Mutating a minibinder against a Chromobacterium UspA domain-containing protein

The site on this Chromobacterium UspA domain-containing protein mixes hydrophobic side chains with charged groups and a glycine-rich loop. A binder must cover the nonpolar surface without leaving buried polar atoms unpaired.

Target: MLNKNVLVALADTHSKANARQLACELINDGHVKVFFIEFPASAKSGNQGIAKKYGDTLNAAISKMLEEHLDRDAARDRLDSGGYFTGLNKQDAQPNLLDLAALCIGKGVQVVACDLSPTDTMTKLDEIAPQYKPHSIHSVVEPWGLGVRDKYAASMIGNSLKTAKNVTAGKLMMWGANHLTLDESQATKGKSQEERLKDLETERGAKLLGQLIQDQGIQVQVLVP

Starting 63-residue minibinder: MVRIEKEDNTIIIITDEDNGEKIYIIKDSDGKWKIRIIHGDDIYVYTDDYLLFAILFEFDIDL

Computed backbone of the complex, before any changes:
């Protein structure tokens, strides 16, 4: 049973299904009412260089499927044929992100894609980190790129949770582990956890995603399943 | 102008001449994707799964 006053954040690693399996269990148990995912909030990019808009956003597509009351299998087919998911989001060992989104739709669970797109990440980095120009697609996984994306995601989640609809609902998110936890295998010998968190904040220009959400007065529980 | 070349779903080459960028996405014998990005005179090498997604998403590539 999810505590309605706490956002549960599952730390996911693509090579391990543990977080995705736990998400699947929690959604199936009927306790999740909103599920935040690491997926661009903006529409899919075109193939004419840096993205412009086009096509429905994943959020818009999911909202439409919820209104239509699609079951899990129908939702999965439409999400797949619509080309919203690619790469490991549909090729990971099941349940993958495509499977979880379809499950949510079949259960009437709201799904919110709230990551900053690659294009918008590069644009923001050009504005705030011009000393590291030129920014390119690889910048989205560099420390400053992670920081910019996490600030955006935290703002989106915080705004979503401040609405009356989401305040009392069972709340789940699933995000890449490097956004939510320190990598203990890389811990600097002789540094405290506080010192490592400060180093990370300096390196990324942002705290861990869970901390960014907590700064807005939202209780967050990070789980590493 | 962006040109996308695919070979047997194991090699993807993206050439963006306007930005002076070329991206190689190559699946190794262990089934892991290696990403090499050439941008001007700079070369970047990654095995990051999110970067693979970001490229596929940015360039609308189904893999």
């Amino acid at each position: 049973m999810l505590n309605k006053n706490v956002l549960v954040a599952l730390a996911d690693t693509h090579s391990k299904a543990n977080a995705r399996q736990l998400a699947c269990e929690l959604i199936n148990d009927g306790h999740v009412k909103v599920f935040f995912i690491e997926f661009p909030a903006s529409a899919k990019s075109g193939n004419q260089g840096i993205a412009k808009k086009y096509g429905d956003t994943l959020n818009a597509a999911i909202s439409k499927m919820l209104e239509e009351h699609l079951d899990r299998d129908a939702a999965r087919d439409r999400l797949d044929s619509g080309g919203y998911f690619t790469g490991l989001n549909k090729q990971d060992a099941q349940p993958n992100l495509l499977d979880l989104a379809a499950l949510c739709i079949g259960k009437g669970v709201q799904v919110v894609a709230c990551d900053l797109s690659p294009t918008d990440t590069m644009t923001k980095l050009d504005e705030i980190a011009p000393q590291y120009k030129p920014h390119s697609i690889h910048s989205v996984v560099e420390p400053w790129g992670l920081g910019v994306r996490d600030k955006y995601a935290a703002s989106m989640i915080g705004n979503s949770l401040k609405t009356a609809k989401n305040v009392t609902a069972g709340k789940l998110m699933m995000w890449g582990a490097n956004h939510l936890t320190l990598d203990e295998s890389q811990a600097t010998k002789g540094k405290s956890q506080e010192e490592r968190l400060k180093d990370l904040e300096t390196e990324r220009g942002a705290k861990l995603l869970g901390q960014l959400i907590q700064d807005q007065g939202i209780q967050v529980q990070v789980l590493v399943p | 102008m962006v040109r996308i070349e695919k070979e047997d779903n194991t090699i993807i080459i993206i050439t963006d001449e306007d930005n002076g960028e070329k991206i190689y996405i190559i699946k190794d014998s262990d089934g892991k994707w290696k990403i090499r990005i050439i941008h001007g005179d700079d070369i970047y090498v990654y095995t990051d799964d999110y970067l693979l997604f970001a490229i596929l998403f940015e360039f609308d590539i189904d893999l």

All structures and outcomes here are model predictions, untested by experiment. Each round mutates the baseline, the best design so far. Mutated residues belong to the binder, and the partners they contact belong to the target.

1. E21Q+F57W+F59Y. E21 hydrogen-bonds to S136, helical F57 rests against F39, P40, K44 and P118, and F59 grazes N47. The variant wins on predicted affinity and becomes the baseline. W57 trades F39 for A43 and S117 and adds a backbone hydrogen bond to K44, while Q21 and Y59 contribute little contact. The larger ring plausibly fills this spot better, though its effect is not isolated.

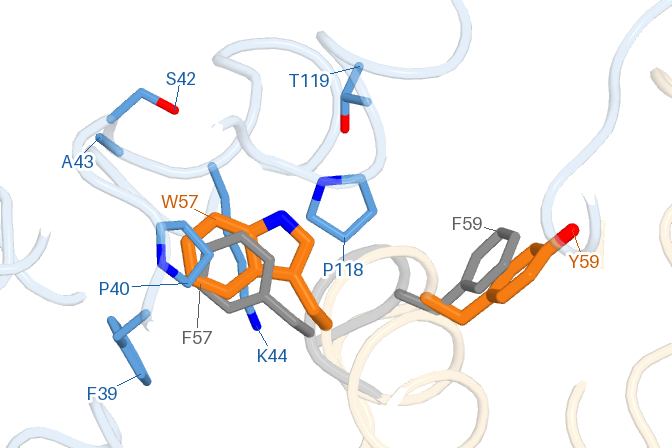
F57W+F59Y near target P40, A43, K44 and P118, with old side chains gray, new ones orange and target residues blue. Each close-up shows one of several predicted models, with close polar atoms joined by dashes; the description keeps to bonds found in a majority of the models.

2. H39T+E58I+D62L. H39 brushes P134 and S136, E58 hydrogen-bonds to T119 beside M122 and I137, and D62 forms a salt bridge with K90. These mutations make predicted binding much weaker, with no reliable placement. Neither isoleucine nor leucine can supply the polar pairing it replaces, a possible cause.

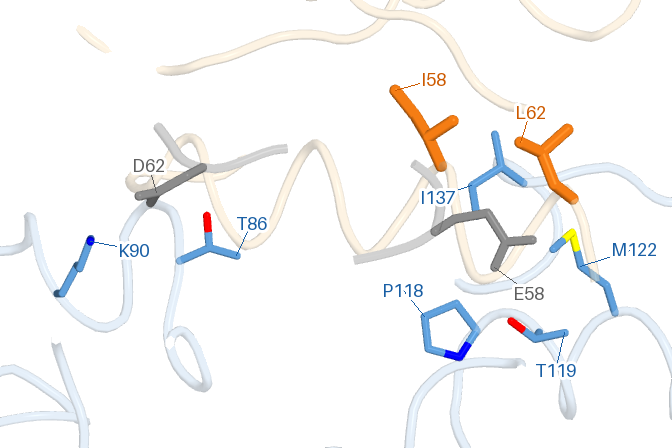
E58I+D62L overlaid on the baseline pose, near target K90, T119 and M122.

3. Q21K+W57F+E58H. Q21 skims S136 and I137, W57 spans P40 to P118, and E58 bonds to T119. The combination is expected to render the binder less sticky. H58 keeps the glutamate's contacts and K21 remains marginal. F57 regains target F39 but loses A43, S117 and the K44 hydrogen bond, making the smaller ring a likely contributor.

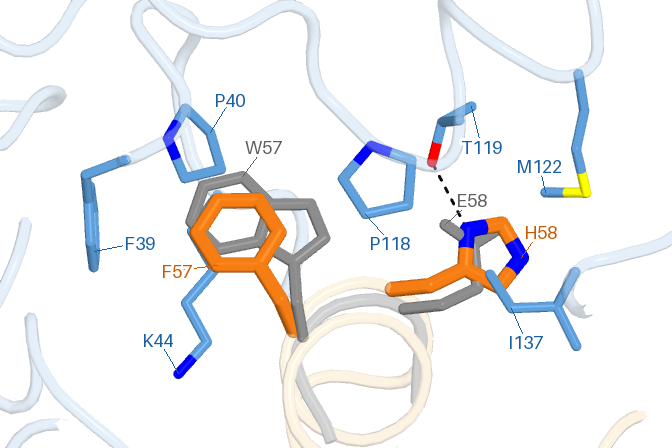
W57F+E58H among target F39, P40, P118 and T119.

4. I37Y+Y44E+L63Q. I37 and Y44 lie against H138, and the terminal L63 bonds to T86 and Q91 through its backbone. The variant loses heavily on predicted affinity. Q63 bonds to T86 and G87, but Y37 only grazes H138 and E44 has no lasting partner. Uncovering that histidine is probably costly.

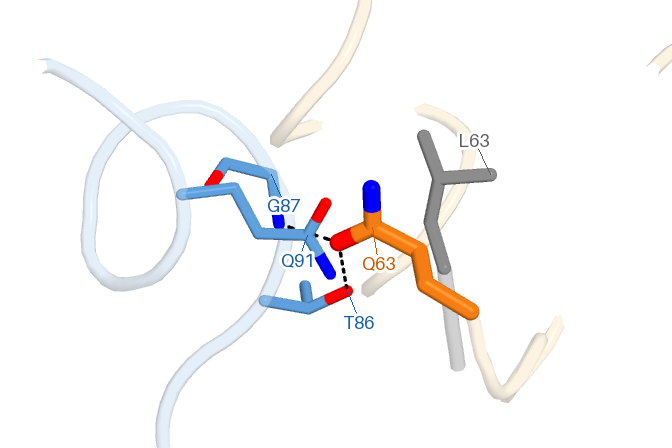
L63Q beside target T86, G87 and Q91.

5. I23L+D48A+L52K. I23 brushes I137, D48 contacts V141, and L52 meets L88. Predicted binding is essentially no different, and the baseline stays. L23 and A48 touch their partners only lightly, K52 skims N89, and other contacts come and go. These positions appear fairly tolerant.

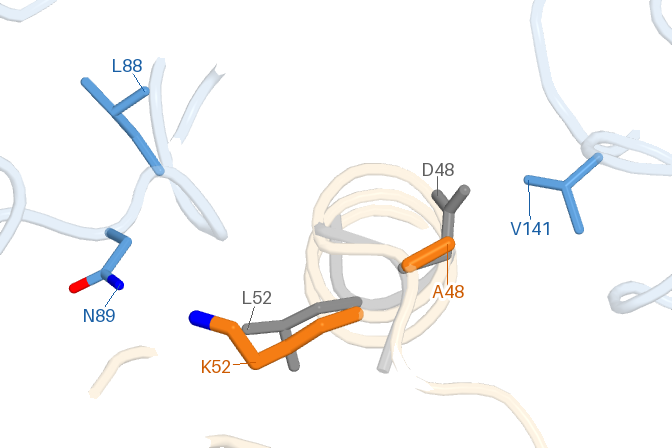
D48A+L52K near target L88, N89 and V141.

6. Y46H+L51I+F53E+D60E. Y46 bonds to H138 and E142, L51 covers I137, H138 and V141, F53 meets F39, P40 and T86, and D60 pairs with K44. The set renders the modelled binder stickier and becomes the baseline. H46 keeps the H138 bond, and I51 keeps I137 and V141. E53 hydrogen-bonds to N89 and the L88 backbone, while E60 bonds to S45 and the backbone of G46, Q48 and G49. Binder Q21 also gains a bond to the I137 backbone, and binder W33 one to Q91. Carboxylates suit exposed backbone amides, and the extra methylene of E60 may supply the reach, although no single mutation can be credited.

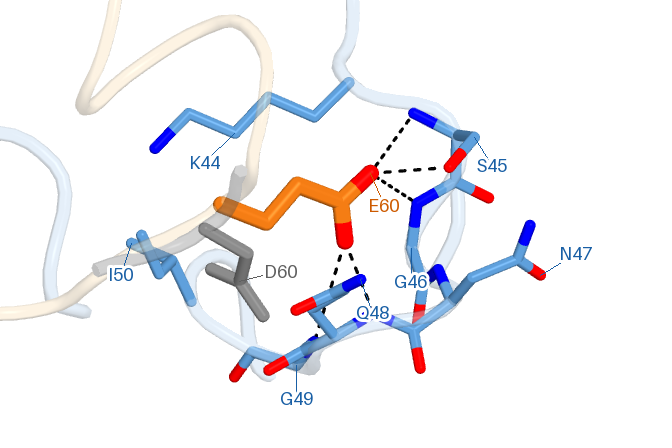
D60E in the target loop running from K44 to I50.

7. L52E+E60R+L63P. L52 contacts L88, E60 holds the glycine-rich loop, and the L63 backbone bonds to G87 and Q91. The variant loses badly on predicted affinity, and its pose is uncertain. Arginine cannot accept the loop's hydrogen bonds, and proline lacks a backbone NH, so either could be responsible.

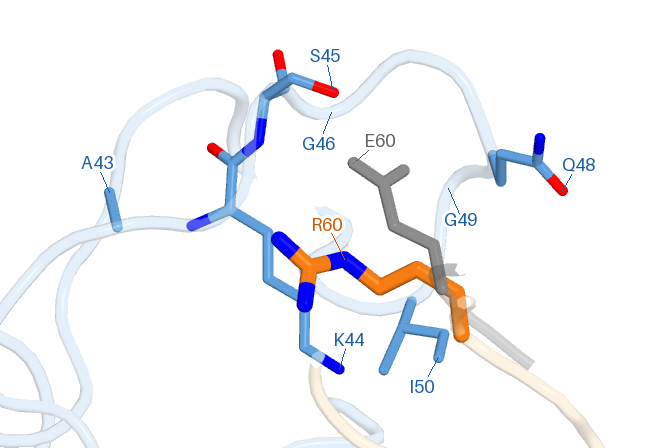
E60R overlaid on the baseline pose, near target K44, S45 and G46.

8. I37V+L52M+E60D+L63K. I37 covers I137 and H138, L52 meets L88, E60 grips the loop, and L63 adjoins G87. The mutations make computed binding far weaker, leaving no dependable pose. Valine and aspartate preserve the chemistry but shorten the side chains, suggesting that reach matters.

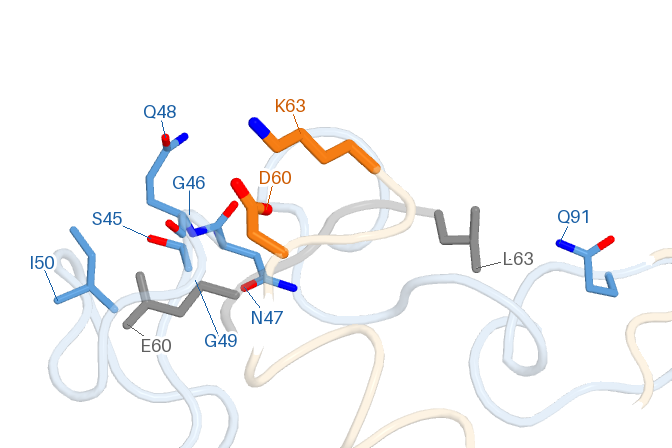
E60D+L63K with target S45, G46, Q48 and Q91.

9. I37T+D49M+E58D+D62L. I37 covers I137 and H138, D49 grazes H14 and L88, E58 bonds to the side chain and backbone of T119, and D62 pairs with K90. The binder is predicted to become much less sticky, and its placement is unclear. D58 may fall short of T119, and L62 cannot form a salt bridge.

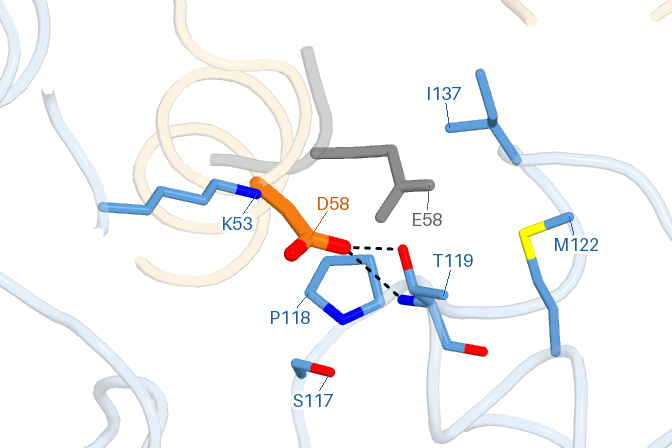
E58D near target P118, T119 and M122.

10. I37H+E53Q+L56I+L63M. I37 sits against I137 and H138, E53 bonds to L88 and N89, L56 touches T86, and L63 bonds to G87 and Q91. The variant loses by a wide margin on predicted affinity. The binder shifts: H37 merely brushes V141 and E142, Q53 meets N89 without hydrogen bonding, and M63 disengages. Contact between I56 and L88 apparently cannot offset these losses.

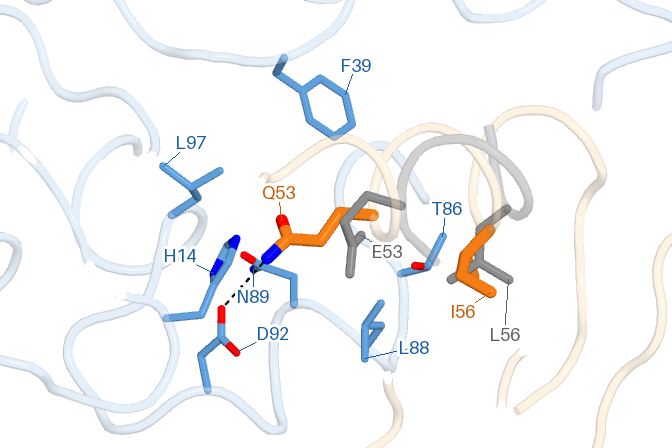
E53Q+L56I near target T86, L88 and N89.

11. E53S+A54L+W57D+E60D. E53 bonds to L88 and N89, A54 and W57 flank P118, and E60 holds the loop. These changes make predicted binding much weaker. In a displaced pose, D57 bonds to T86 and N89, D60 leaves the loop bonds for A51, and S53 and L54 make only glancing contact. Losing the ring while adding bulk at position 54 may unseat the helix.

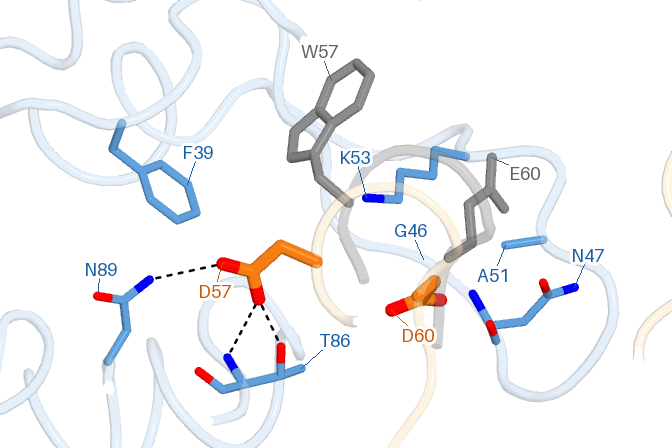
E60D+W57D with target G46, A51, T86 and N89.

12. H39T+I55S+W57Y+L63Q. H39 bonds to the P134 backbone, I55 covers I137, W57 spans P40 to P118, and L63 adjoins G87. The set is expected to leave the binder far less sticky, with no trustworthy pose. Reduced nonpolar surface at positions 55 and 57 is one plausible explanation.

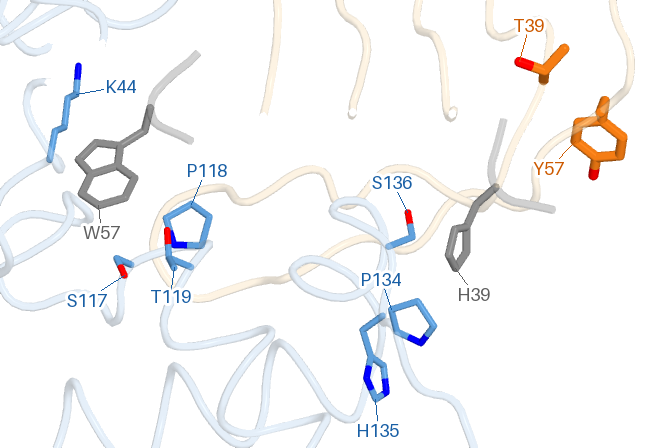
W57Y+H39T overlaid on the baseline pose, near target P118, P134 and H135.

13. I51G+L56M+E58D+E60F. I51 covers I137 and V141, L56 meets T86, E58 bonds to T119, and E60 bonds to the loop. The variant loses heavily on computed affinity and cannot be placed with confidence. Glycine removes packing and tends to loosen helices, while phenylalanine offers the loop no hydrogen bonds. Both probably hurt.

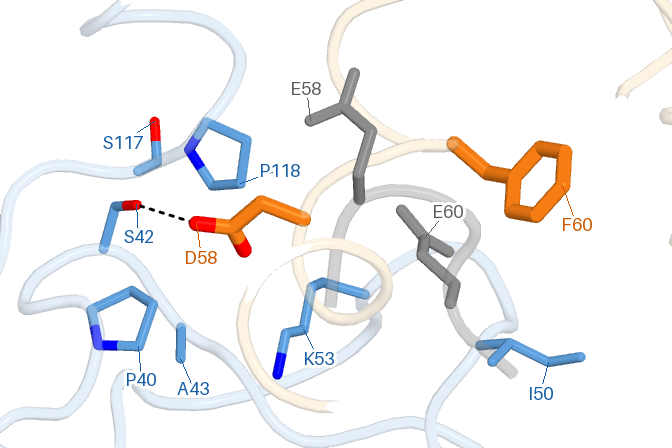
E58D+E60F near target P40, A43, I50 and P118.

14. Q21E+Y44K+E53K+W57F. Q21 bonds to S136 and I137, Y44 touches H138, E53 bonds to L88 and N89, and W57 spans P40 to P118. Predicted binding becomes far weaker. Binder K44 retains H138, but E21 loses I137, binder K53 loses the L88 hydrogen bond, and F57 loses target K44 and S117. These losses may add up.

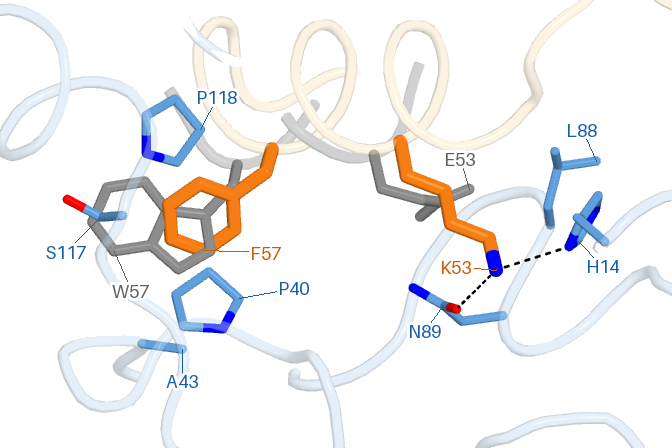
W57F+E53K among target P40, L88, N89 and P118.

15. N19S+Q21F+I37V+Y44F. N19 skims P134, Q21 bonds to S136 and I137, I37 covers I137 and H138, and Y44 also meets H138. The mutations render the modelled binder much less sticky. F44 keeps H138, but S19 and V37 lack stable contacts, F21 cannot hydrogen-bond, and binder H39 loses its P134 bond. The strands' hold on this target segment seems to loosen.

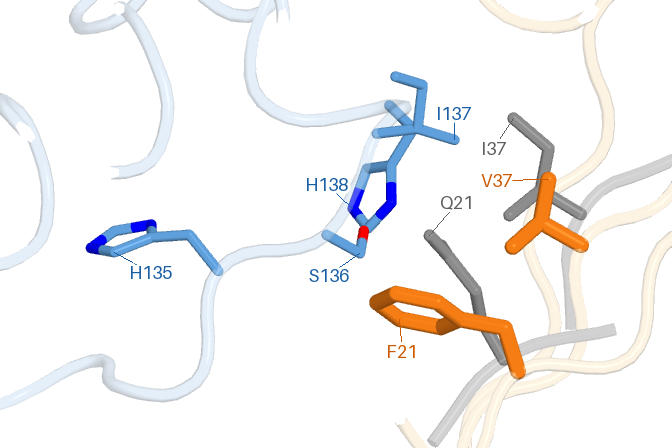
Q21F+I37V beside target H135 through H138.

16. K27S+I37L+W57Q. K27 has no persistent partner, I37 covers I137 and H138, and W57 spans P40 to P118. The variant loses badly on predicted affinity, with its pose unresolved. Glutamine lacks the broad ring face, and leucine's different branching may also fit poorly.

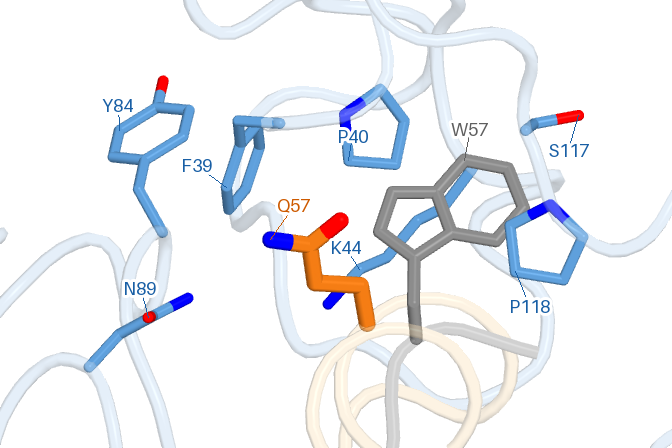
W57Q overlaid on the baseline pose, near target P40, K44 and P118.

17. H39E+E53K+I61R. H39 bonds to P134, E53 bonds to L88 and N89, and I61 grazes T86. The mutations make expected binding far weaker, and no convincing placement emerges. Lysine cannot accept a backbone hydrogen bond as glutamate does, though the cause remains unconfirmed.

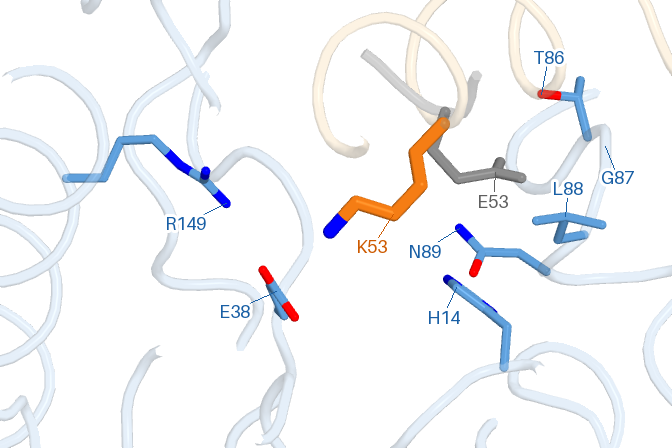
E53K overlaid on the baseline pose, near target G87, L88 and N89.

The best design comes from round 6 and carries E21Q+Y46H+L51I+F53E+F57W+F59Y+D60E. It is predicted to bind far better than the start, with a confidently modelled interface.

Final sequence: MVRIEKEDNTIIIITDEDNGQKIYIIKDSDGKWKIRIIHGDDIYVHTDDYILEAILWEYEIDL

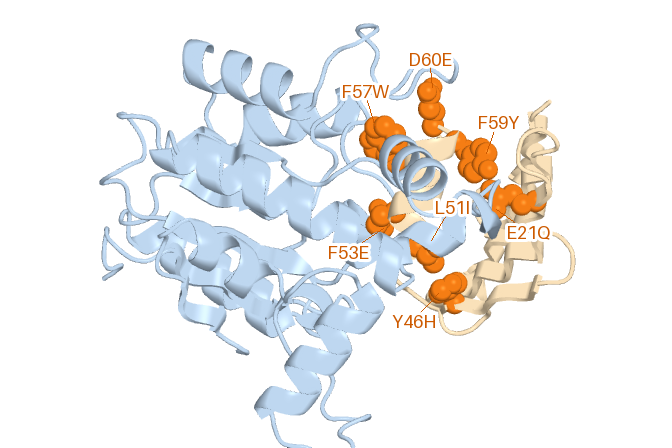
The final complex, with the target pale blue, the binder pale orange and side chains that differ from the start as orange spheres.

The predictions favor a hydrophobic center with polar anchors around it. On the binder, this means tryptophan at 57 against target P40 and P118, a small residue at 54, and aliphatic side chains at 37, 51 and 55 around target I137. Glutamates suit 60, in the target's S45–G49 loop, and 53, at target L88 and N89. Binder E58 and D62 pair with target T119 and K90, Y50 bonds to target D115, and Q21, H39 and H46 bond along target P134–H138.

The predictions disfavor shrinking W57, replacing I37, and shortening or reversing the charge of the anchoring glutamates. Because every mutation comes in a group, these preferences are inferences rather than isolated effects.